The target was a bacterial Activator of Hsp90 ATPase homologue 1/2-like C-terminal domain-containing protein: MTAASDKHGDKYGQIVGPTEVRFQRLLPGPVEMVWAFLTDSRKRGEWLASGPMDLKPGGKARLSFKHADLSPNKAPAPEKYRNLDAKGHESDHEIIQVEPPRLLAMTWPRNSEVTFELTPQGDHVLLTVTHRRLASRDDMIDVSGGWHSHLDILVERANGRVPPAFWTVFGDLEEEYDRRYPKG

The starting design was a 72-residue minibinder: MEEELKEILKKYGGKHLGGEELEKQYFQFPDSWLPYFASDEFLEYLKKNSKNYPKEMIEEFEKLNKKYKESQ

The predicted pose of the binder on its target:
Amino acid sequence: MTAASDKHGDKYGQIVGPTEVRFQRLLPGPVEMVWAFLTDSRKRGEWLASGPMDLKPGGKARLSFKHADLSPNKAPAPEKYRNLDAKGHESDHEIIQVEPPRLLAMTWPRNSEVTFELTPQGDHVLLTVTHRRLASRDDMIDVSGGWHSHLDILVERANGRVPPAFWTVFGDLEEEYDRRYPKG
Amino acid sequence: MEEELKEILKKYGGKHLGGEELEKQYFQFPDSWLPYFASDEFLEYLKKNSKNYPKEMIEEFEKLNKKYKESQ
Repeated sequence: MTAASDKHGDKYGQIVGPTEVRFQRLLPGPVEMVWAFLTDSRKRGEWLASGPMDLKPGGKARLSFKHADLSPNKAPAPEKYRNLDAKGHESDHEIIQVEPPRLLAMTWPRNSEVTFELTPQGDHVLLTVTHRRLASRDDMIDVSGGWHSHLDILVERANGRVPPAFWTVFGDLEEEYDRRYPKG
Repeated sequence: MEEELKEILKKYGGKHLGGEELEKQYFQFPDSWLPYFASDEFLEYLKKNSKNYPKEMIEEFEKLNKKYKESQ
């Protein structure tokens, strides 16, 4: 942990532009193994979403989210998310840019975009996730709870540990991000 | 050197370097993967973590690294 990051909790998302948030997590190497957590359906399904991904600019991806499947540990979804959790959901994406093993960018629902970047740091890899073209502060809060929780699970999976339940991590994170993010 | 990398990856890639799905990518994006697998960064990682990899695999990547640097 660097001293510059510790005051904000380096695992917490940050607003980095008027329409974008960014998360960073330090993962064990090597780089190509972290890359597999982004591009391989099975490994991506362990922390985010399974589904096919045609890995080329303009290629299509269909991601299948089921939060209960991310951990053997279980916790109930809050009432707001109970139907989503029970049914899961799928979304369609298009690959914008792919530069193995460093960069993957793709479209995200509601006309937004996500970029994954991998920066080697010795035996570790810094993963940077930037989600941009978010329409409002409320949208930034909404995606931040999800990214925070998915990334906590990824950290455990990449370290060979059993992750907590998604909804245990999620807890009150939207309220926490509402406190952290400027209101105007 | 792409053919040399391809032979190394055919032999070791699926078992030691991310599995069959990444192996397809290695051949799809040779201009991206060759500089990575031939890099000092990757070789240093292998040497630091040598107990996790066959010795002969590390030797092959060491030869690739040397050859790549000589071609620069």

The site centered on a target helix carrying V31, E32, W35, A36 and T39. Around it, target L55, V98, P100 and P101 offered nonpolar surface, as did P30 and P120, while D40, R102 and D123 added charge. The binder covered this area with its second, third and fourth helices. All structures and binding changes described here were computational predictions, not experimental observations. Each trial added mutations to the current lead, initially the starting design, and was judged against it.

Trial 1, F42S/K48L, was predicted to be severely damaging. In the binder's fourth helix, F42 had only grazed target E32, and K48 had only grazed target D123, yet the variant could not be placed reliably on the target. Such faint contacts did not explain so large a loss.

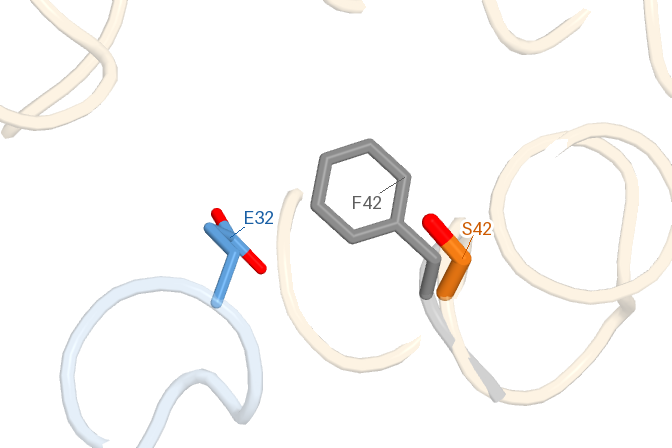
F42S beside target E32, with the variant overlaid on the earlier pose, the old side chain in gray, the new one in orange and the target in blue. The close-ups each come from a single predicted structure, whose polar contacts are dashed; the description keeps to bonds found in a majority of the models.

In trial 2, L17P/Q28R/Y36V/F42Y was also predicted to be highly damaging, leaving no dependable binding arrangement. Binder Y36 had rested against target V31, E32 and P101 and hydrogen-bonded to E32, while binder Q28 had bonded to the backbone of target L55. Valine has neither tyrosine's reach nor its hydroxyl, making Y36V a plausible but unproven culprit.

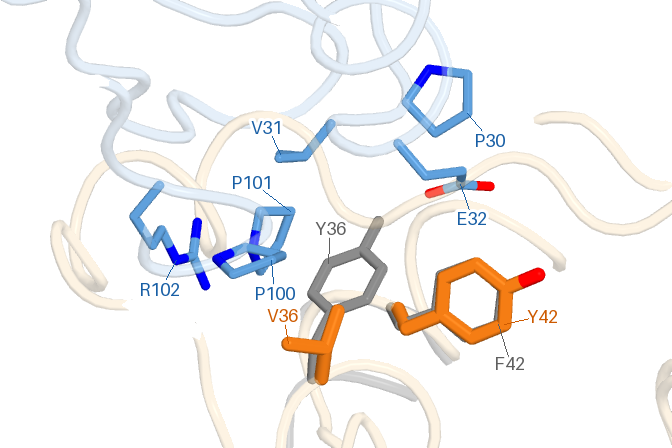
Y36V and F42Y overlaid on the earlier pose, near target V31, E32 and P101.

Trial 3 introduced E44N/N49H, which was predicted to be advantageous. Binder loop residue N49 had only brushed target D123, whereas histidine hydrogen-bonded to it, a natural pairing of a ring NH with a carboxylate. Position 44, in the fourth helix, made no lasting contact before or after. The new bond was the likelier explanation, although neither mutation was tested alone.

This variant became the current lead. In its model, binder E41 and K48 also formed salt bridges with target R102 and D123, respectively, and binder Y45 hydrogen-bonded to the backbone of target G29.

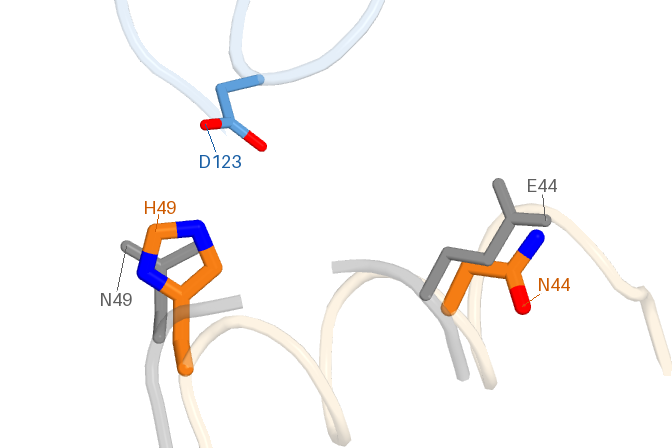
N49H and E44N, shown with target D123.

For F29N/S32I/Y45R/N52E, in trial 4, the prediction was strongly damaging. Binder F29 had lain against target L55 and P100, but asparagine hardly reached L55. Binder R45 traded tyrosine's contacts with target G29 and P30 for a salt bridge to E32. Although binder I32 met target V98 and P100, and binder E21 paired with target R42, the binder's W33, E41 and K48 each lost packing. The new charge pairs apparently could not make up for the poorer fit.

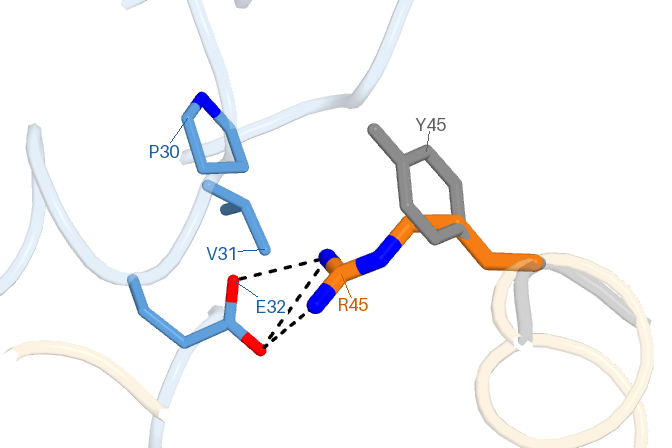
Y45R near target P30, V31 and E32, with the old binder overlaid on the new pose.

Trial 5 combined F42H/L46I and was predicted to be very damaging. Both positions lay in the binder's fourth helix, where F42 had skimmed target E32 and L46 had no consistent target contact. The variant had no trustworthy placement, and the contacts revealed neither why nor which mutation was responsible.

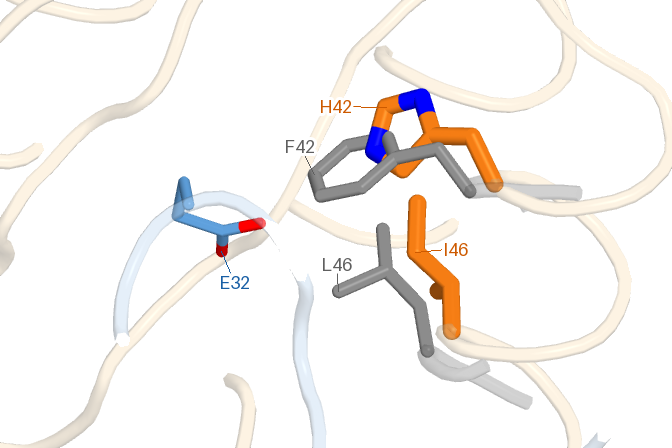
F42H and L46I overlaid on the earlier pose, with target E32.

E21S/E41D/K48Y/Y53F, in trial 6, was predicted to be severely damaging, and its binding geometry was uncertain. Binder E21 had leaned on target D40, and binder Y53 had brushed target P30. The salt bridges may have mattered more: aspartate shortened binder residue 41's reach toward target R102, and tyrosine removed the positive charge facing target D123.

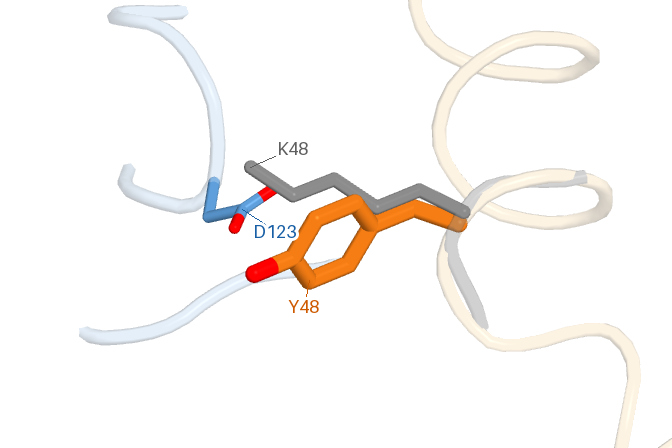
K48Y overlaid on the earlier pose, beside target D123.

Trial 7 made L17F/F29N/A38T/Y45K, with a strongly damaging predicted effect. Binder N29 again kept only a trace of contact with target L55, and binder K45 left target G29 and P30 to pair with E32. The new F17 and T38 did not engage the target. Binder L22 gained packing against target W35, but binder W33, Y36 and E41 each lost some. The resemblance to trial 4 suggested that one or both rings at positions 29 and 45 helped seat the binder.

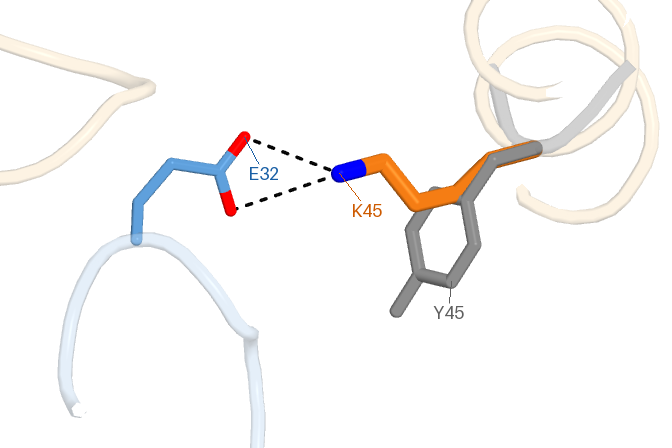
Y45K and target E32, with the old binder overlaid on the new pose.

In trial 8, S32K/Y45N was predicted to be highly damaging, and no convincing complex emerged. S32, in the binder's third helix, had sat against target P100, which offers nothing to balance a lysine's charge. Asparagine at binder position 45 was probably too short to cover target P30 and reach the G29 backbone as tyrosine had.

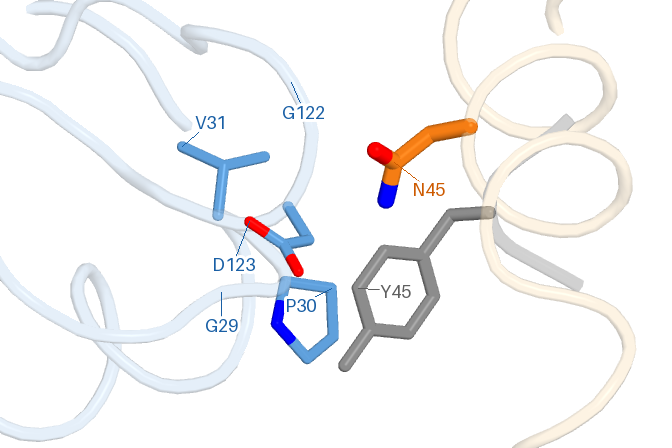
Y45N among target G29, P30, V31, G122 and D123.

Trial 9, L17Y/G18K/E21D/Q28E, came out as very damaging in the prediction. Binder L17, G18 and Q28 had made only glancing contact with target E32, M33 and L55, respectively, while binder E21 had rested on target D40. The variant's position was unresolved. Replacing a flexible glycine might have strained the binder's loop, but the contacts gave no clear cause.

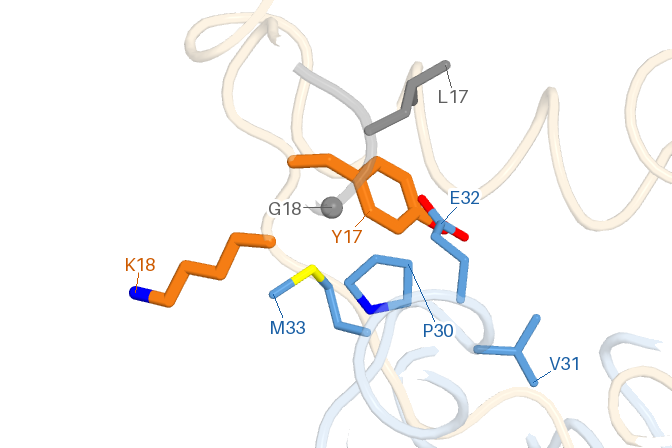
L17Y and G18K overlaid on the earlier pose, near target P30, V31, E32 and M33.

Q28N/K48Y followed in trial 10 and was predicted to be strongly damaging. Binder N28 lost its predecessor's light touch on target L55, and binder Y48 merely skimmed target D123, where lysine had formed a salt bridge. The binder shifted, and its E41 no longer paired with target R102. These charge pairs may have helped hold the fourth helix in place.

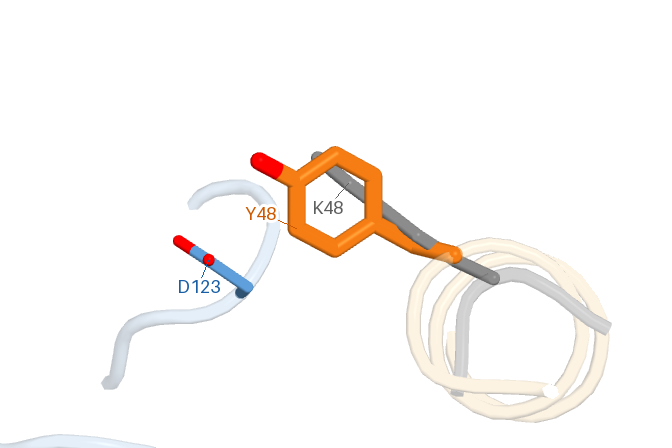
K48Y beside target D123.

Trial 11 tested G18W/E21H, a pair predicted to be severely damaging. Binder G18 had just reached target M33, and binder E21 had lain against target D40. Tryptophan adds great bulk and restricts the backbone more than glycine does, so the loop may not have accommodated it. Without a reliable model of the complex, that remained a guess.

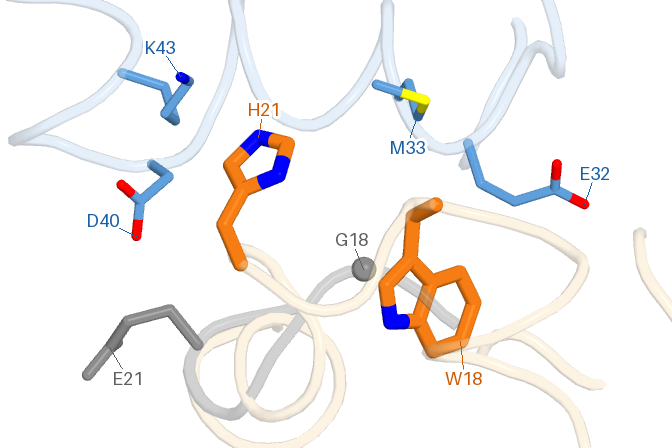
G18W and E21H with target E32, M33, D40 and K43.

The prediction for trial 12, Q25Y/F29L, was highly damaging, with no settled binding mode. Q25, in the binder's second helix, had hydrogen-bonded to target W35 and T39 while touching L55. Glutamine's amide can both donate and accept hydrogen bonds, in a geometry that a bulky tyrosine was unlikely to reproduce. Leucine kept binder position 29 nonpolar but may have covered target L55 and P100 less fully.

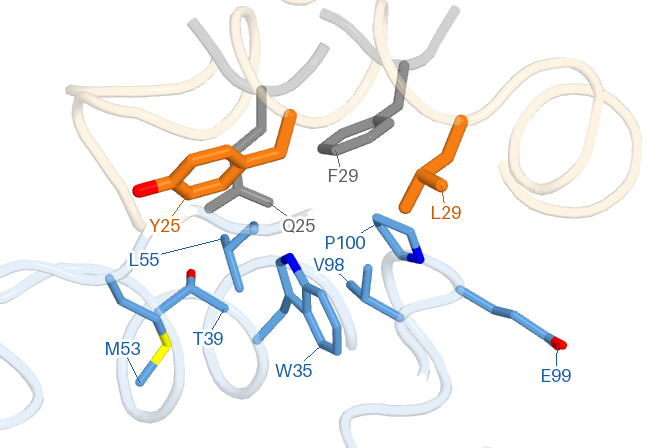
Q25Y and F29L facing target W35, T39, L55, V98 and P100.

In trial 13, L22W/Y26K was predicted to be very damaging, and the variant could not be positioned with confidence. In the second helix, binder L22 had fitted against target E32 and A36, and binder Y26 had grazed E32. Tryptophan may have been too large for that space between helices, and putting a lysine near the target's glutamate did not rescue the combination.

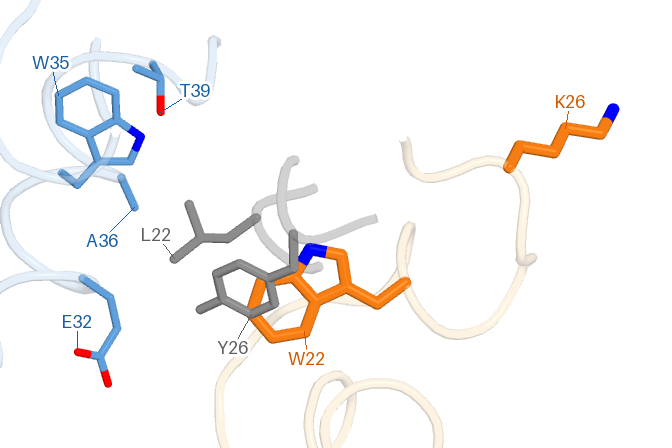
L22W and Y26K overlaid on the earlier pose, against target E32, W35, A36 and T39.

Trial 14 paired Q28I/Y45N, for a strongly damaging predicted result and no dependable complex. Binder Q28 had little contact with target L55 in the current lead, whereas binder Y45 had both covered target G29 and P30 and bonded to the backbone there. As in trial 8, suspicion fell on the loss of tyrosine, though it again came with another mutation.

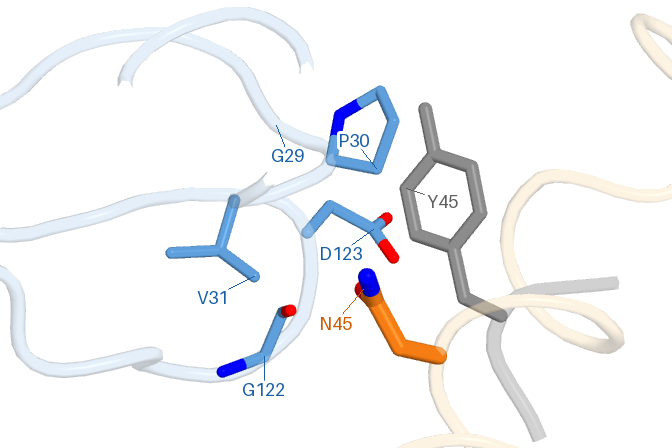
Y45N with target G29, P30 and D123.

L17I/Y26Q/H49D/Y53M, in trial 15, was predicted to be severely damaging and left the binder's placement in doubt. Binder L17, Y26 and Y53 had been marginal to the interface, but H49 had hydrogen-bonded to target D123. Aspartate replaced that donor with a negative charge, which would be expected to repel the target's carboxylate.

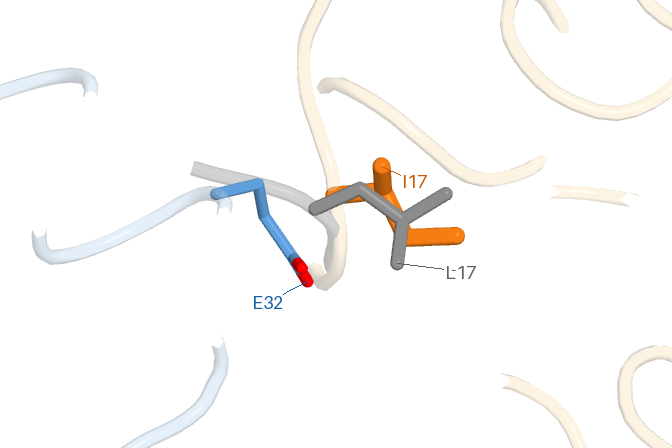
L17I overlaid on the earlier pose, beside target E32.

Trial 16, L17I/E41P, was predicted to be highly damaging. Binder residue 17 merely exchanged a faint contact with target E32 for one with M33. Binder residue 41 lost both its salt bridge to target R102 and its packing against P120, and only brushed P30 instead. Proline has no charge or backbone NH, so it may have altered the fourth helix as well as removing an anchor.

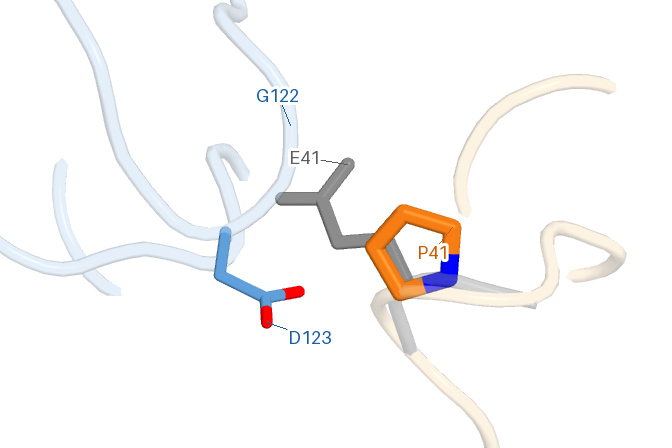
E41P with target G122 and D123, the old binder overlaid on the new pose.

In trial 17, the predicted effect of F29D/F42R/K48E/H49Y was very damaging, with no credible bound arrangement. Aspartate put a charge where binder F29 had covered nonpolar target L55 and P100. Binder K48 and H49, both partners of target D123, were replaced together, one by a like-charged glutamate. Any of these changes, or the arginine at binder position 42 near target E32, could have contributed.

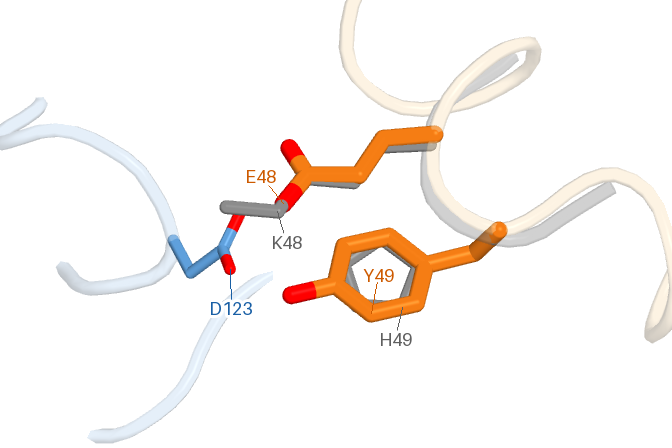
H49Y and K48E overlaid on the earlier pose, beside target D123.

Trial 18 introduced E23V/P35K/F42H/S50P, which was predicted to be advantageous and became the current lead. Binder positions 23, 35 and 50 made no persistent target contact before or after, and H42 grazed target E32 as phenylalanine had, so these contacts did not explain the gain. Removing a proline from the third helix or adding one to a loop may have favored the bound shape. F42H had also appeared in trial 5, suggesting that the loss there came from L46I or depended on the combination.

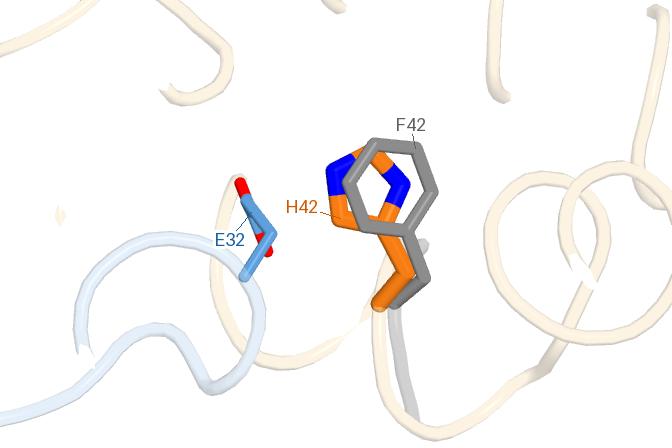
F42H beside target E32.

The best design overall carried E23V/P35K/F42H/E44N/N49H/S50P, from trials 3 and 18, a set predicted to be strongly advantageous relative to the start: MEEELKEILKKYGGKHLGGEELVKQYFQFPDSWLKYFASDEHLNYLKKHPKNYPKEMIEEFEKLNKKYKESQ

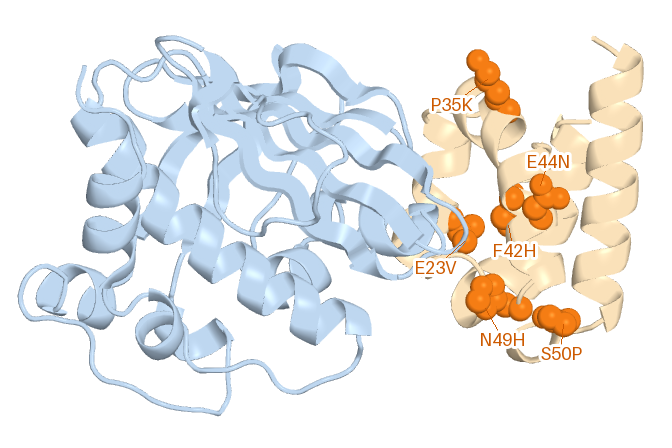
The final complex, with the target in pale blue, the binder in pale orange and the side chains that differ from the start as orange spheres.

For this target, the predictions favored a binder with aromatic side chains over the nonpolar, proline-rich surface. Binder F29 covered target L55, V98 and P100, with the small S32 also against P100. Binder W33 lay on target E32, W35, P100 and P101, and binder Y36 and Y45 combined ring packing with hydrogen bonds to target E32 and the G29 backbone, respectively. Along the target helix, the favored binder had a moderately sized nonpolar L22 and an aromatic F37 against E32, and an amide at position 25 for W35 and T39. The case for binder W33 and F37 rested on contacts alone, since neither was mutated.

Around that core, the predictions favored complementary polar groups: glutamate at binder position 41 for target R102, and lysine at 48 and histidine at 49 for target D123. They disfavored designs that replaced the rings at binder positions 29, 36 or 45, enlarged 18, 22 or 25, broke the salt bridges at 41 or 48, or set an acid opposite target D123. Because every trial changed several residues, these preferences were inferred from combinations rather than established for single mutations.